# Side-chain replacements in a thioredoxin minibinder

The binder covers a patch of bacterial thioredoxin made mostly of loops, including the one bearing its active-site cysteine and neighbouring tryptophan. The patch offers both hydrophobic side chains and exposed backbone. Target and binder are modelled together, so every structure and binding outcome here is a prediction rather than a measurement.

Target sequence: MAILHVTTENFEKEVLQSKEPVLVDFWATWCGPCKALGPILEEVDAELSGKVKVAKINIDEEEALASQFRVMSIPTLLLFKDGKVVNKSVGLAPKDEVLEFAKS

Starting binder, 82 residues: RPVEQYVLLRLSRRKGRRLERRMRRLIRRYAGGRIIINFRVRPVEDDEDVLELLRDFFRELFDRYVGDVRDPIDDIFRDVAQ

The binder's first strand makes backbone hydrogen bonds with target M72 and I74. Its second strand lies by target W30 and D60, and its second helix rests on target M72. All replacements are in the binder, and each mutant is compared with the parent, the best design so far.

## R42→Q and L53→M

What follows from R42→Q in the second strand together with L53→M in the second helix? The modelled interaction is about as strong as before. R42 forms salt bridges with target D60 and E63 and a hydrogen bond to the I59 backbone, whereas neutral glutamine only grazes that area. M53 keeps leucine's contact with target M72 and adds R70. Either both changes matter little or they offset each other, and the parent stays.

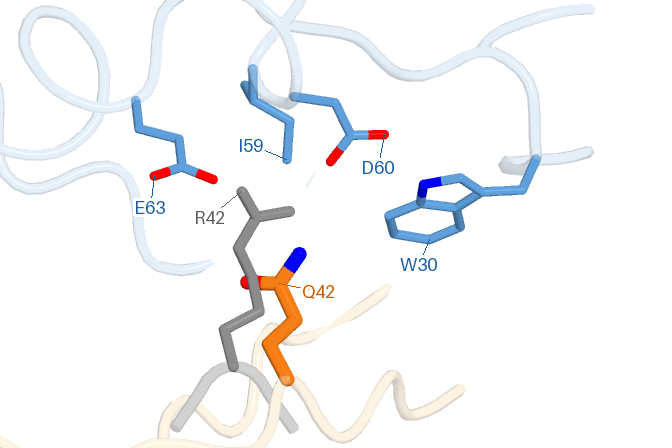
R42→Q near target W30, I59, D60 and E63, with the old side chain gray, the new one orange and target residues blue. Dashes in these pictures mark polar contacts in a single prediction; a bond that most other predictions lack is treated as absent in the text.

## R42→Y

How does tyrosine fare at position 42? The mutant scores above the parent in the model and takes its place. Arginine's salt bridges and its bond to the target backbone give way to a hydrogen bond with target D60. Exposed salt bridges often contribute little because water competes for both charges, which may make them cheap to lose, but the contacts alone do not explain the gain.

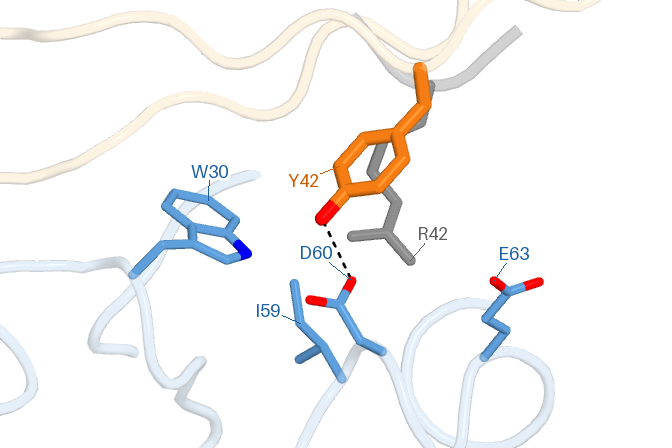
R42→Y beside target W30, I59, D60 and E63.

## Y6→E

What does Y6→E do in the first strand? The modelled interaction gets weaker, and Y6 stays. Like tyrosine, glutamate lies against target W30, C31 and P33 and bonds to the I74 backbone, and it even adds packing with I74. The likely difference is chemical: this largely nonpolar site suits an aromatic ring better than a carboxylate that must shed water.

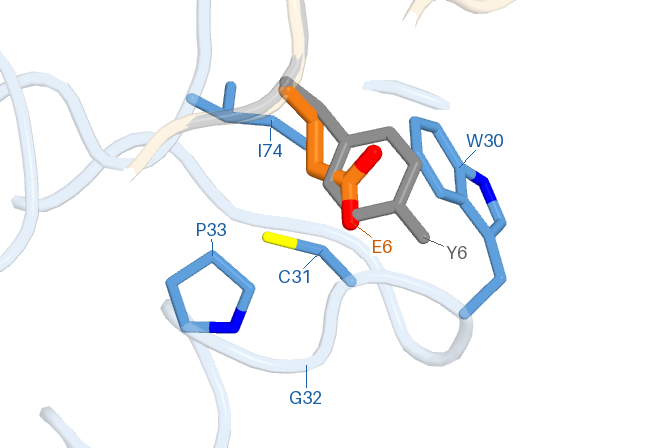
Y6→E among target W30, C31, P33 and I74.

## Q5→M and R10→F

What if the first strand takes both Q5→M and R10→F? Predicted binding strengthens, and this mutant becomes the parent. Methionine gives up glutamine's hydrogen bond to target S73 but still lies against it and reaches V90 and G91. Phenylalanine loses arginine's hydrogen bond to the target V71 backbone and hardly meets that residue. The wider packing of M5 is a plausible source of the gain, though this pair alone cannot establish it.

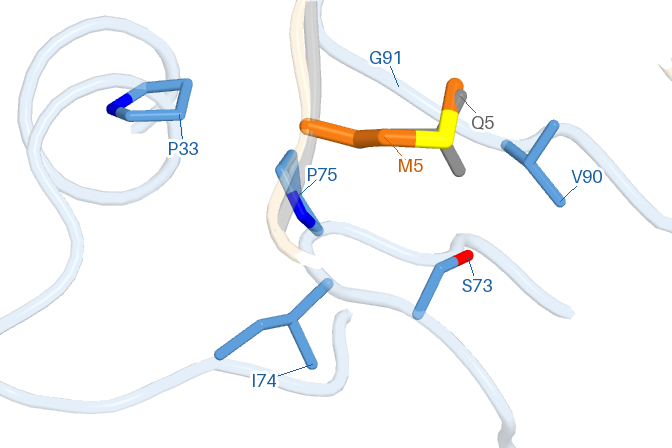
Q5→M with target S73, V90 and G91.

## V7→H and L8→I

How do the adjacent replacements V7→H and L8→I affect the complex? The modelled interaction gets much weaker, so neither is kept. Where valine makes only glancing contact, histidine meets target M72 and hydrogen-bonds to S73. Isoleucine retains the backbone bond to target M72 but trades leucine's packing against I59, M72 and I74 for W30. Branching close to the backbone may fit this site poorly, although histidine could share the blame.

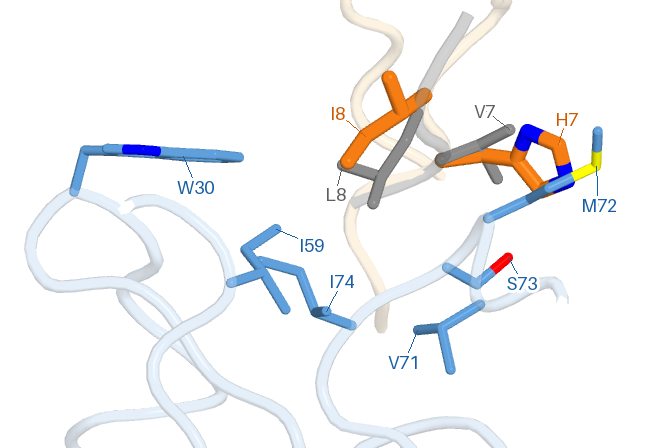
L8→I and V7→H near target W30, I59, M72, S73 and I74.

## L54→R

What is the effect of L54→R in the second helix? The model scores it below the parent, which keeps its leucine. Both side chains rest on target M72, so the contact survives. Arginine, however, brings a charge to a hydrophobic spot without gaining a salt bridge on the target, and that probably accounts for the loss.

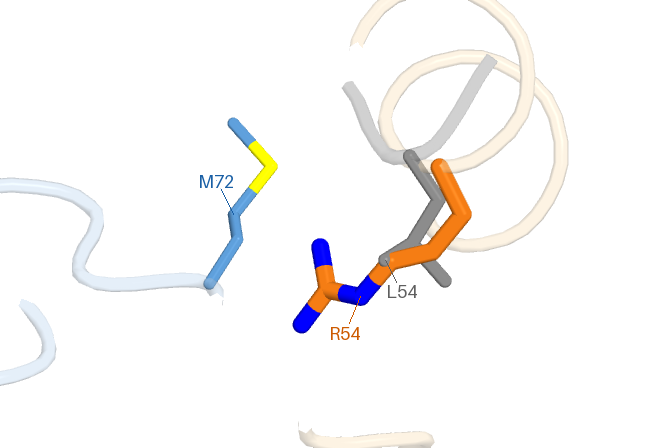
L54→R against target M72.

## F10→R

What happens when F10→R returns position 10 to its starting residue? The modelled interaction gets stronger, making this the new parent. Phenylalanine only brushes target V71, while arginine again donates a hydrogen bond to its backbone. The mutant also separates the earlier pair: it differs from the R42→Y design only by Q5→M and ranks higher, so that gain belongs to methionine.

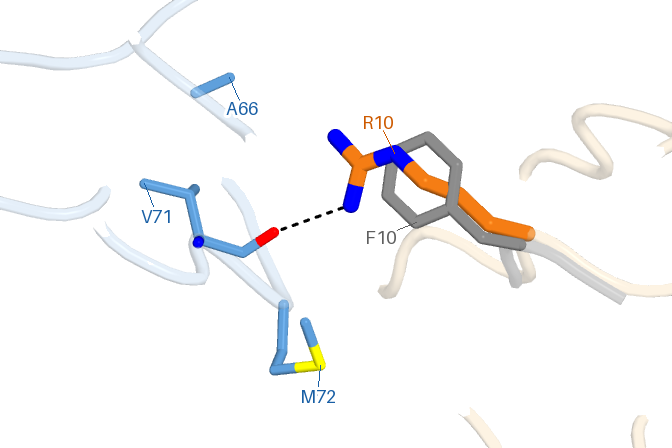
F10→R near target A66, V71 and M72.

## E4→I

Does E4→I, early in the first strand, make a difference? Predicted binding holds level, and the parent stays. Both residues lie against target P33 and make a backbone hydrogen bond with L92. Since an acidic and a hydrophobic side chain do equally well, this position probably contributes mainly through its backbone.

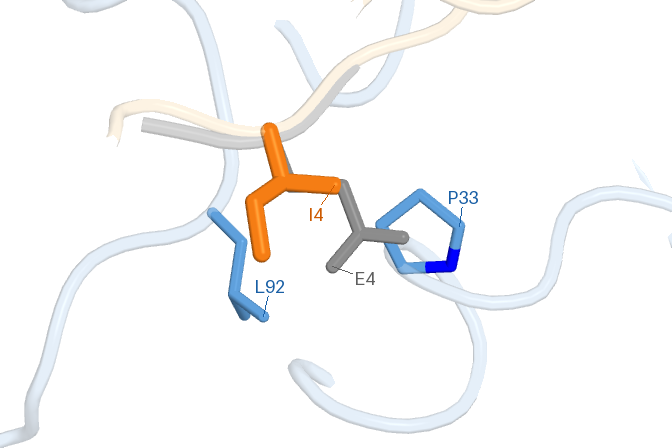
E4→I beside target P33 and L92.

## M5→N

Where does M5→N leave the design? It falls far below the parent in predicted strength and is dropped. Asparagine still touches target S73 but loses methionine's contacts with V90 and G91. Together with the gain over glutamine, this suggests that the site rewards a long, nonpolar side chain.

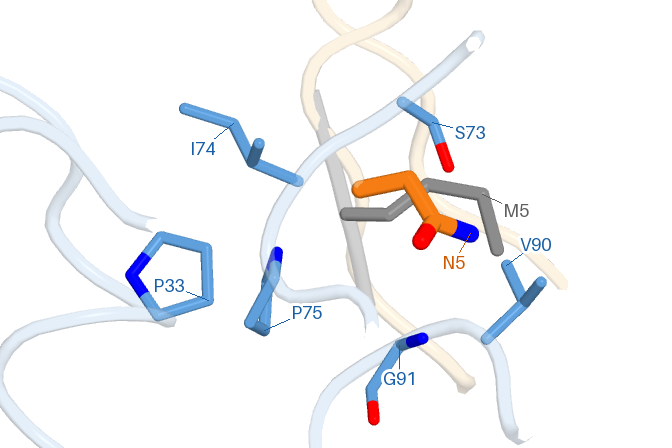
M5→N near target S73, V90 and G91.

## L53→G

What comes of removing a side chain with L53→G? The modelled interaction scarcely changes, and the parent is retained. Leucine rests on target M72, which glycine hardly reaches. That contact appears dispensable, perhaps because binder L54 and F57 also cover M72.

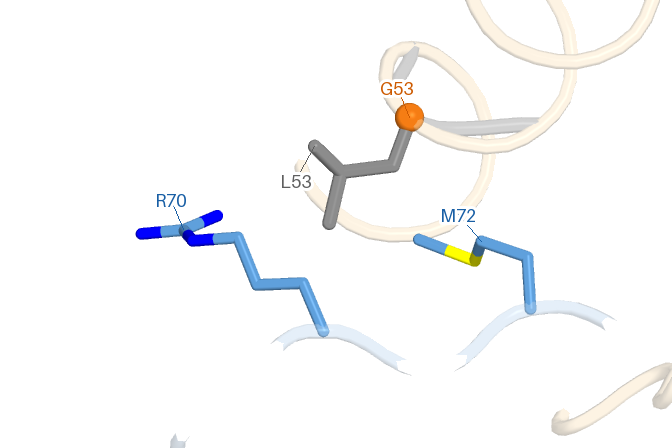
L53→G near target R70 and M72.

## Y6→Q and L8→Y

How does the first strand respond to Y6→Q with L8→Y? Modelled binding weakens sharply, and both are discarded. Glutamine keeps tyrosine's contacts with target W30, C31 and P33 and adds I74, but lacks the ring, as glutamate does. Y8 still meets target I59 and M72 and gains a hydrogen bond to the V71 backbone, yet loses leucine's packing on I74. The backbone pairing survives, so side-chain fit is the likely problem, at either position or both.

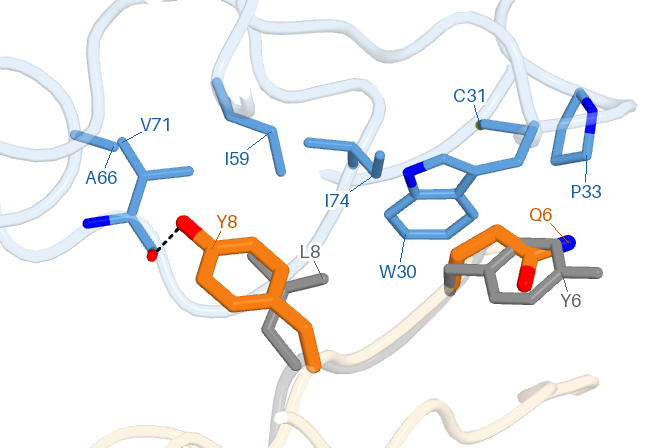
Y6→Q and L8→Y among target W30, C31, P33, I59, V71 and I74.

## D49→E

What does lengthening an acidic side chain with D49→E achieve? The mutant scores level with the parent in the model and is not adopted. Aspartate, in the second helix, has no lasting contact with the target, while glutamate reaches target R70 and forms a salt bridge. The pairing may be too exposed to water to add much.

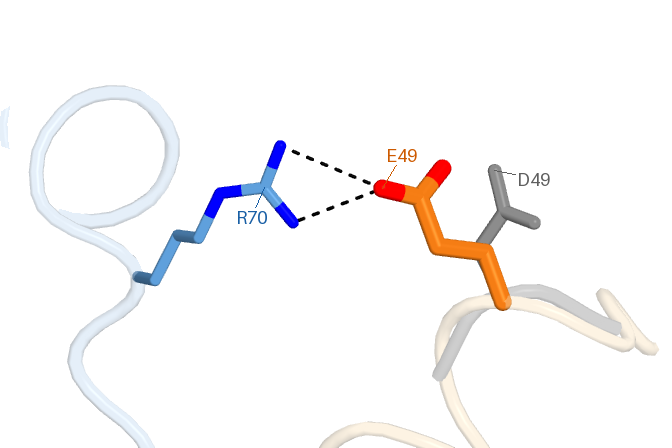
D49→E beside target R70.

## Y42→I and D68→N

What results from Y42→I combined with the loop replacement D68→N? Predicted strength is roughly unchanged, so the parent stands. In this parent, Y42 lies against target W30 as well as bonding to D60, and isoleucine holds neither contact. Position 68 makes no stable contact with either residue in place. Unless N68 compensates indirectly, tyrosine's advantage over arginine seems not to depend on those particular contacts.

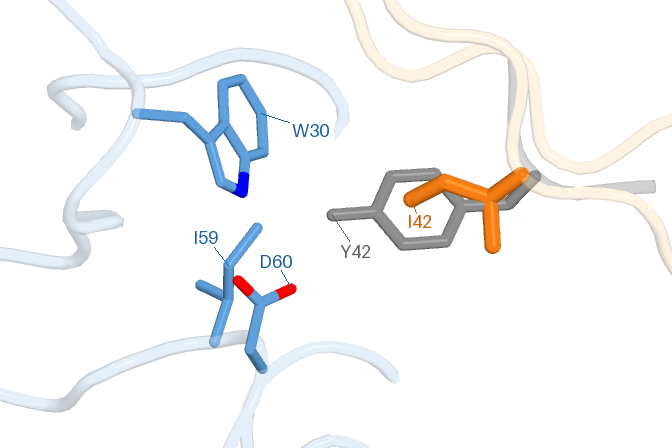
Y42→I near target W30, I59 and D60.

## D75→R

Does reversing a charge in the third helix with D75→R matter? The modelled interaction stays about the same, and D75 remains. Neither side chain keeps in contact with the target, so the reversed charge has no direct partner there to attract or repel.

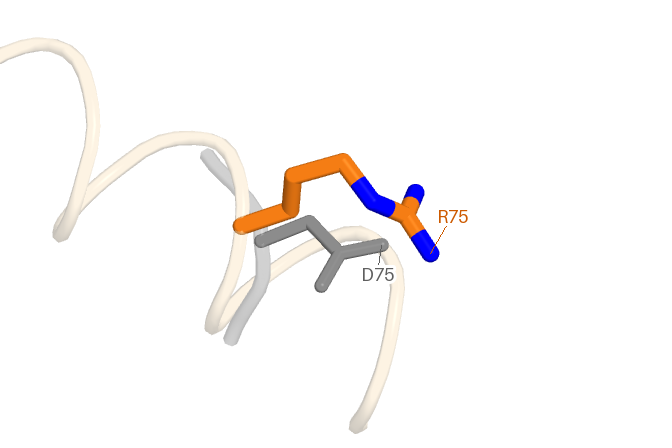
D75→R, with no target residue close enough to be drawn.

## M5→A and L54→R

How does M5→A fare alongside L54→R? The pair scores far below the parent in predicted binding and is set aside. Alanine loses methionine's packing on target S73, V90 and G91, leaving only faint contacts, while R54 again sits on target M72. The drop is larger than that from L54→R alone in an earlier parent, which suggests that shortening position 5 adds its own cost.

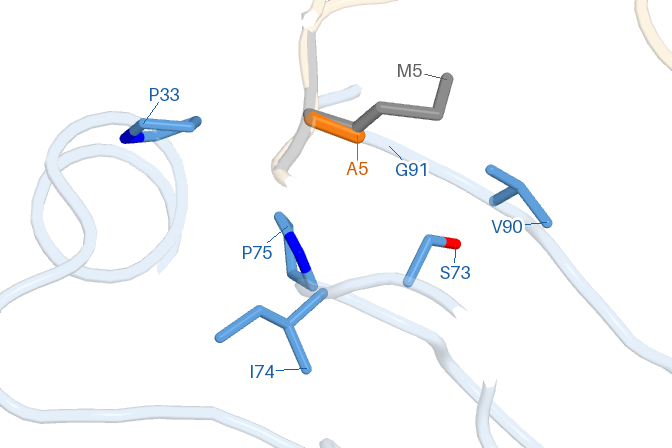
M5→A near target P33, S73, I74, P75, V90 and G91.

## V50→S

What changes with V50→S in the second helix? The model finds it about as strong as the parent, which is kept. Valine has no persistent target contact, and serine only grazes target M72. The position seems too peripheral for this change in polarity to count.

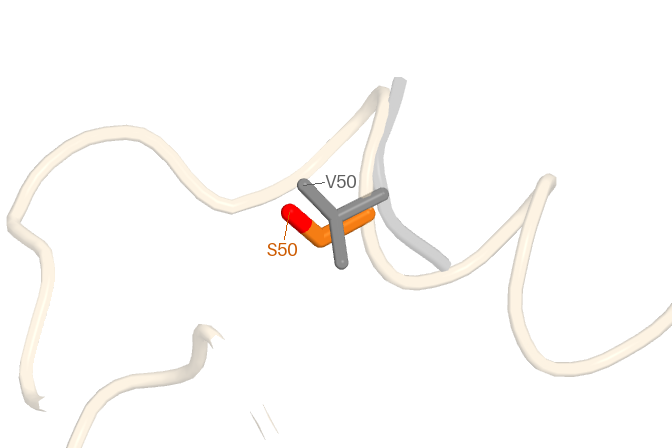
V50→S, with no target residue near enough to be shown.

## L8→V and R40→L

What do L8→V in the first strand and R40→L in the second do together? The modelled interaction becomes far weaker, and the parent stays. Valine preserves the backbone bond with target M72 but loses leucine's packing against I59, M72 and I74. L40 lies on target W30, as arginine does, while binder Y42 loses its bond to target D60. The shorter side chain at position 8 is the likelier cause, though the two effects are not separated.

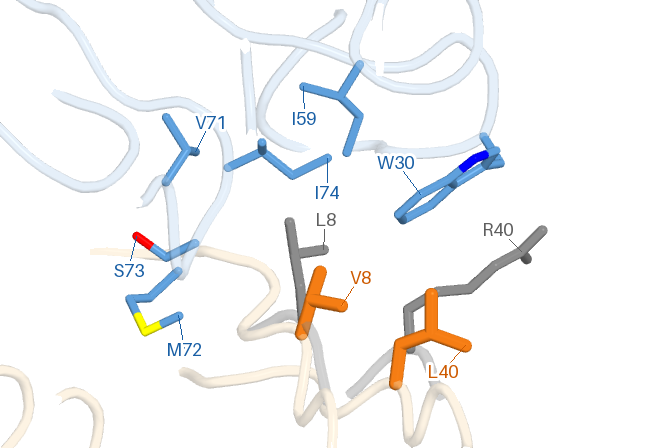
L8→V and R40→L near target W30, I59, M72 and I74.

## What this target wants from a binder

The best design carries Q5→M and R42→Y. It scores far above the starting binder in predicted strength, and its interface is modelled with confidence.

Final binder: RPVEMYVLLRLSRRKGRRLERRMRRLIRRYAGGRIIINFRVYPVEDDEDVLELLRDFFRELFDRYVGDVRDPIDDIFRDVAQ

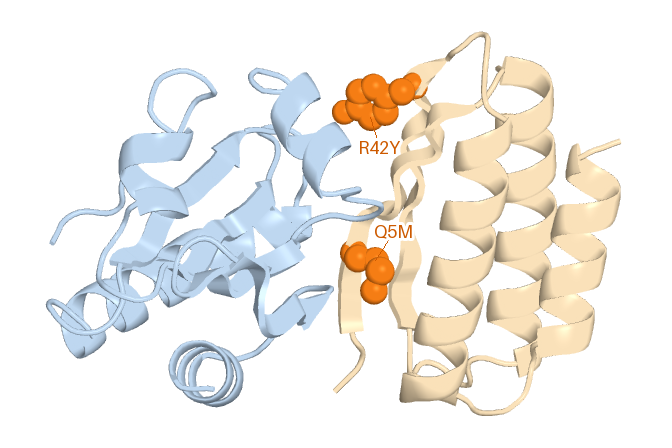
The final complex, with the target pale blue, the binder pale orange and the side chains that differ from the start as orange spheres.

The predictions favor a first strand whose positions 4, 6 and 8 pair with the backbone of target L92, I74 and M72, with well-fitted side chains along it. They favor long, nonpolar methionine at 5, reaching target V90 and G91, and aromatic tyrosine at 6, against W30, C31 and P33. Leucine at 8 fills the space by target I59, M72 and I74; every mutant altering it does far worse, though each also carries another replacement. Arginine at 10 supplies a hydrogen bond to the target V71 backbone.

Beyond that strand, the predictions favor hydrophobic L54 on target M72, next to the untested F57. They prefer tyrosine to arginine at 42, although isoleucine does about as well when paired with D68→N. Positions 4, 49, 50, 53, 68 and 75 tolerate the replacements tried, and an added peripheral salt bridge brings no predicted gain.

The changes to avoid, by these predictions, are short or polar side chains at 5, charge at the hydrophobic contacts of 6 and 54, phenylalanine at 10, and probably a different shape at 8.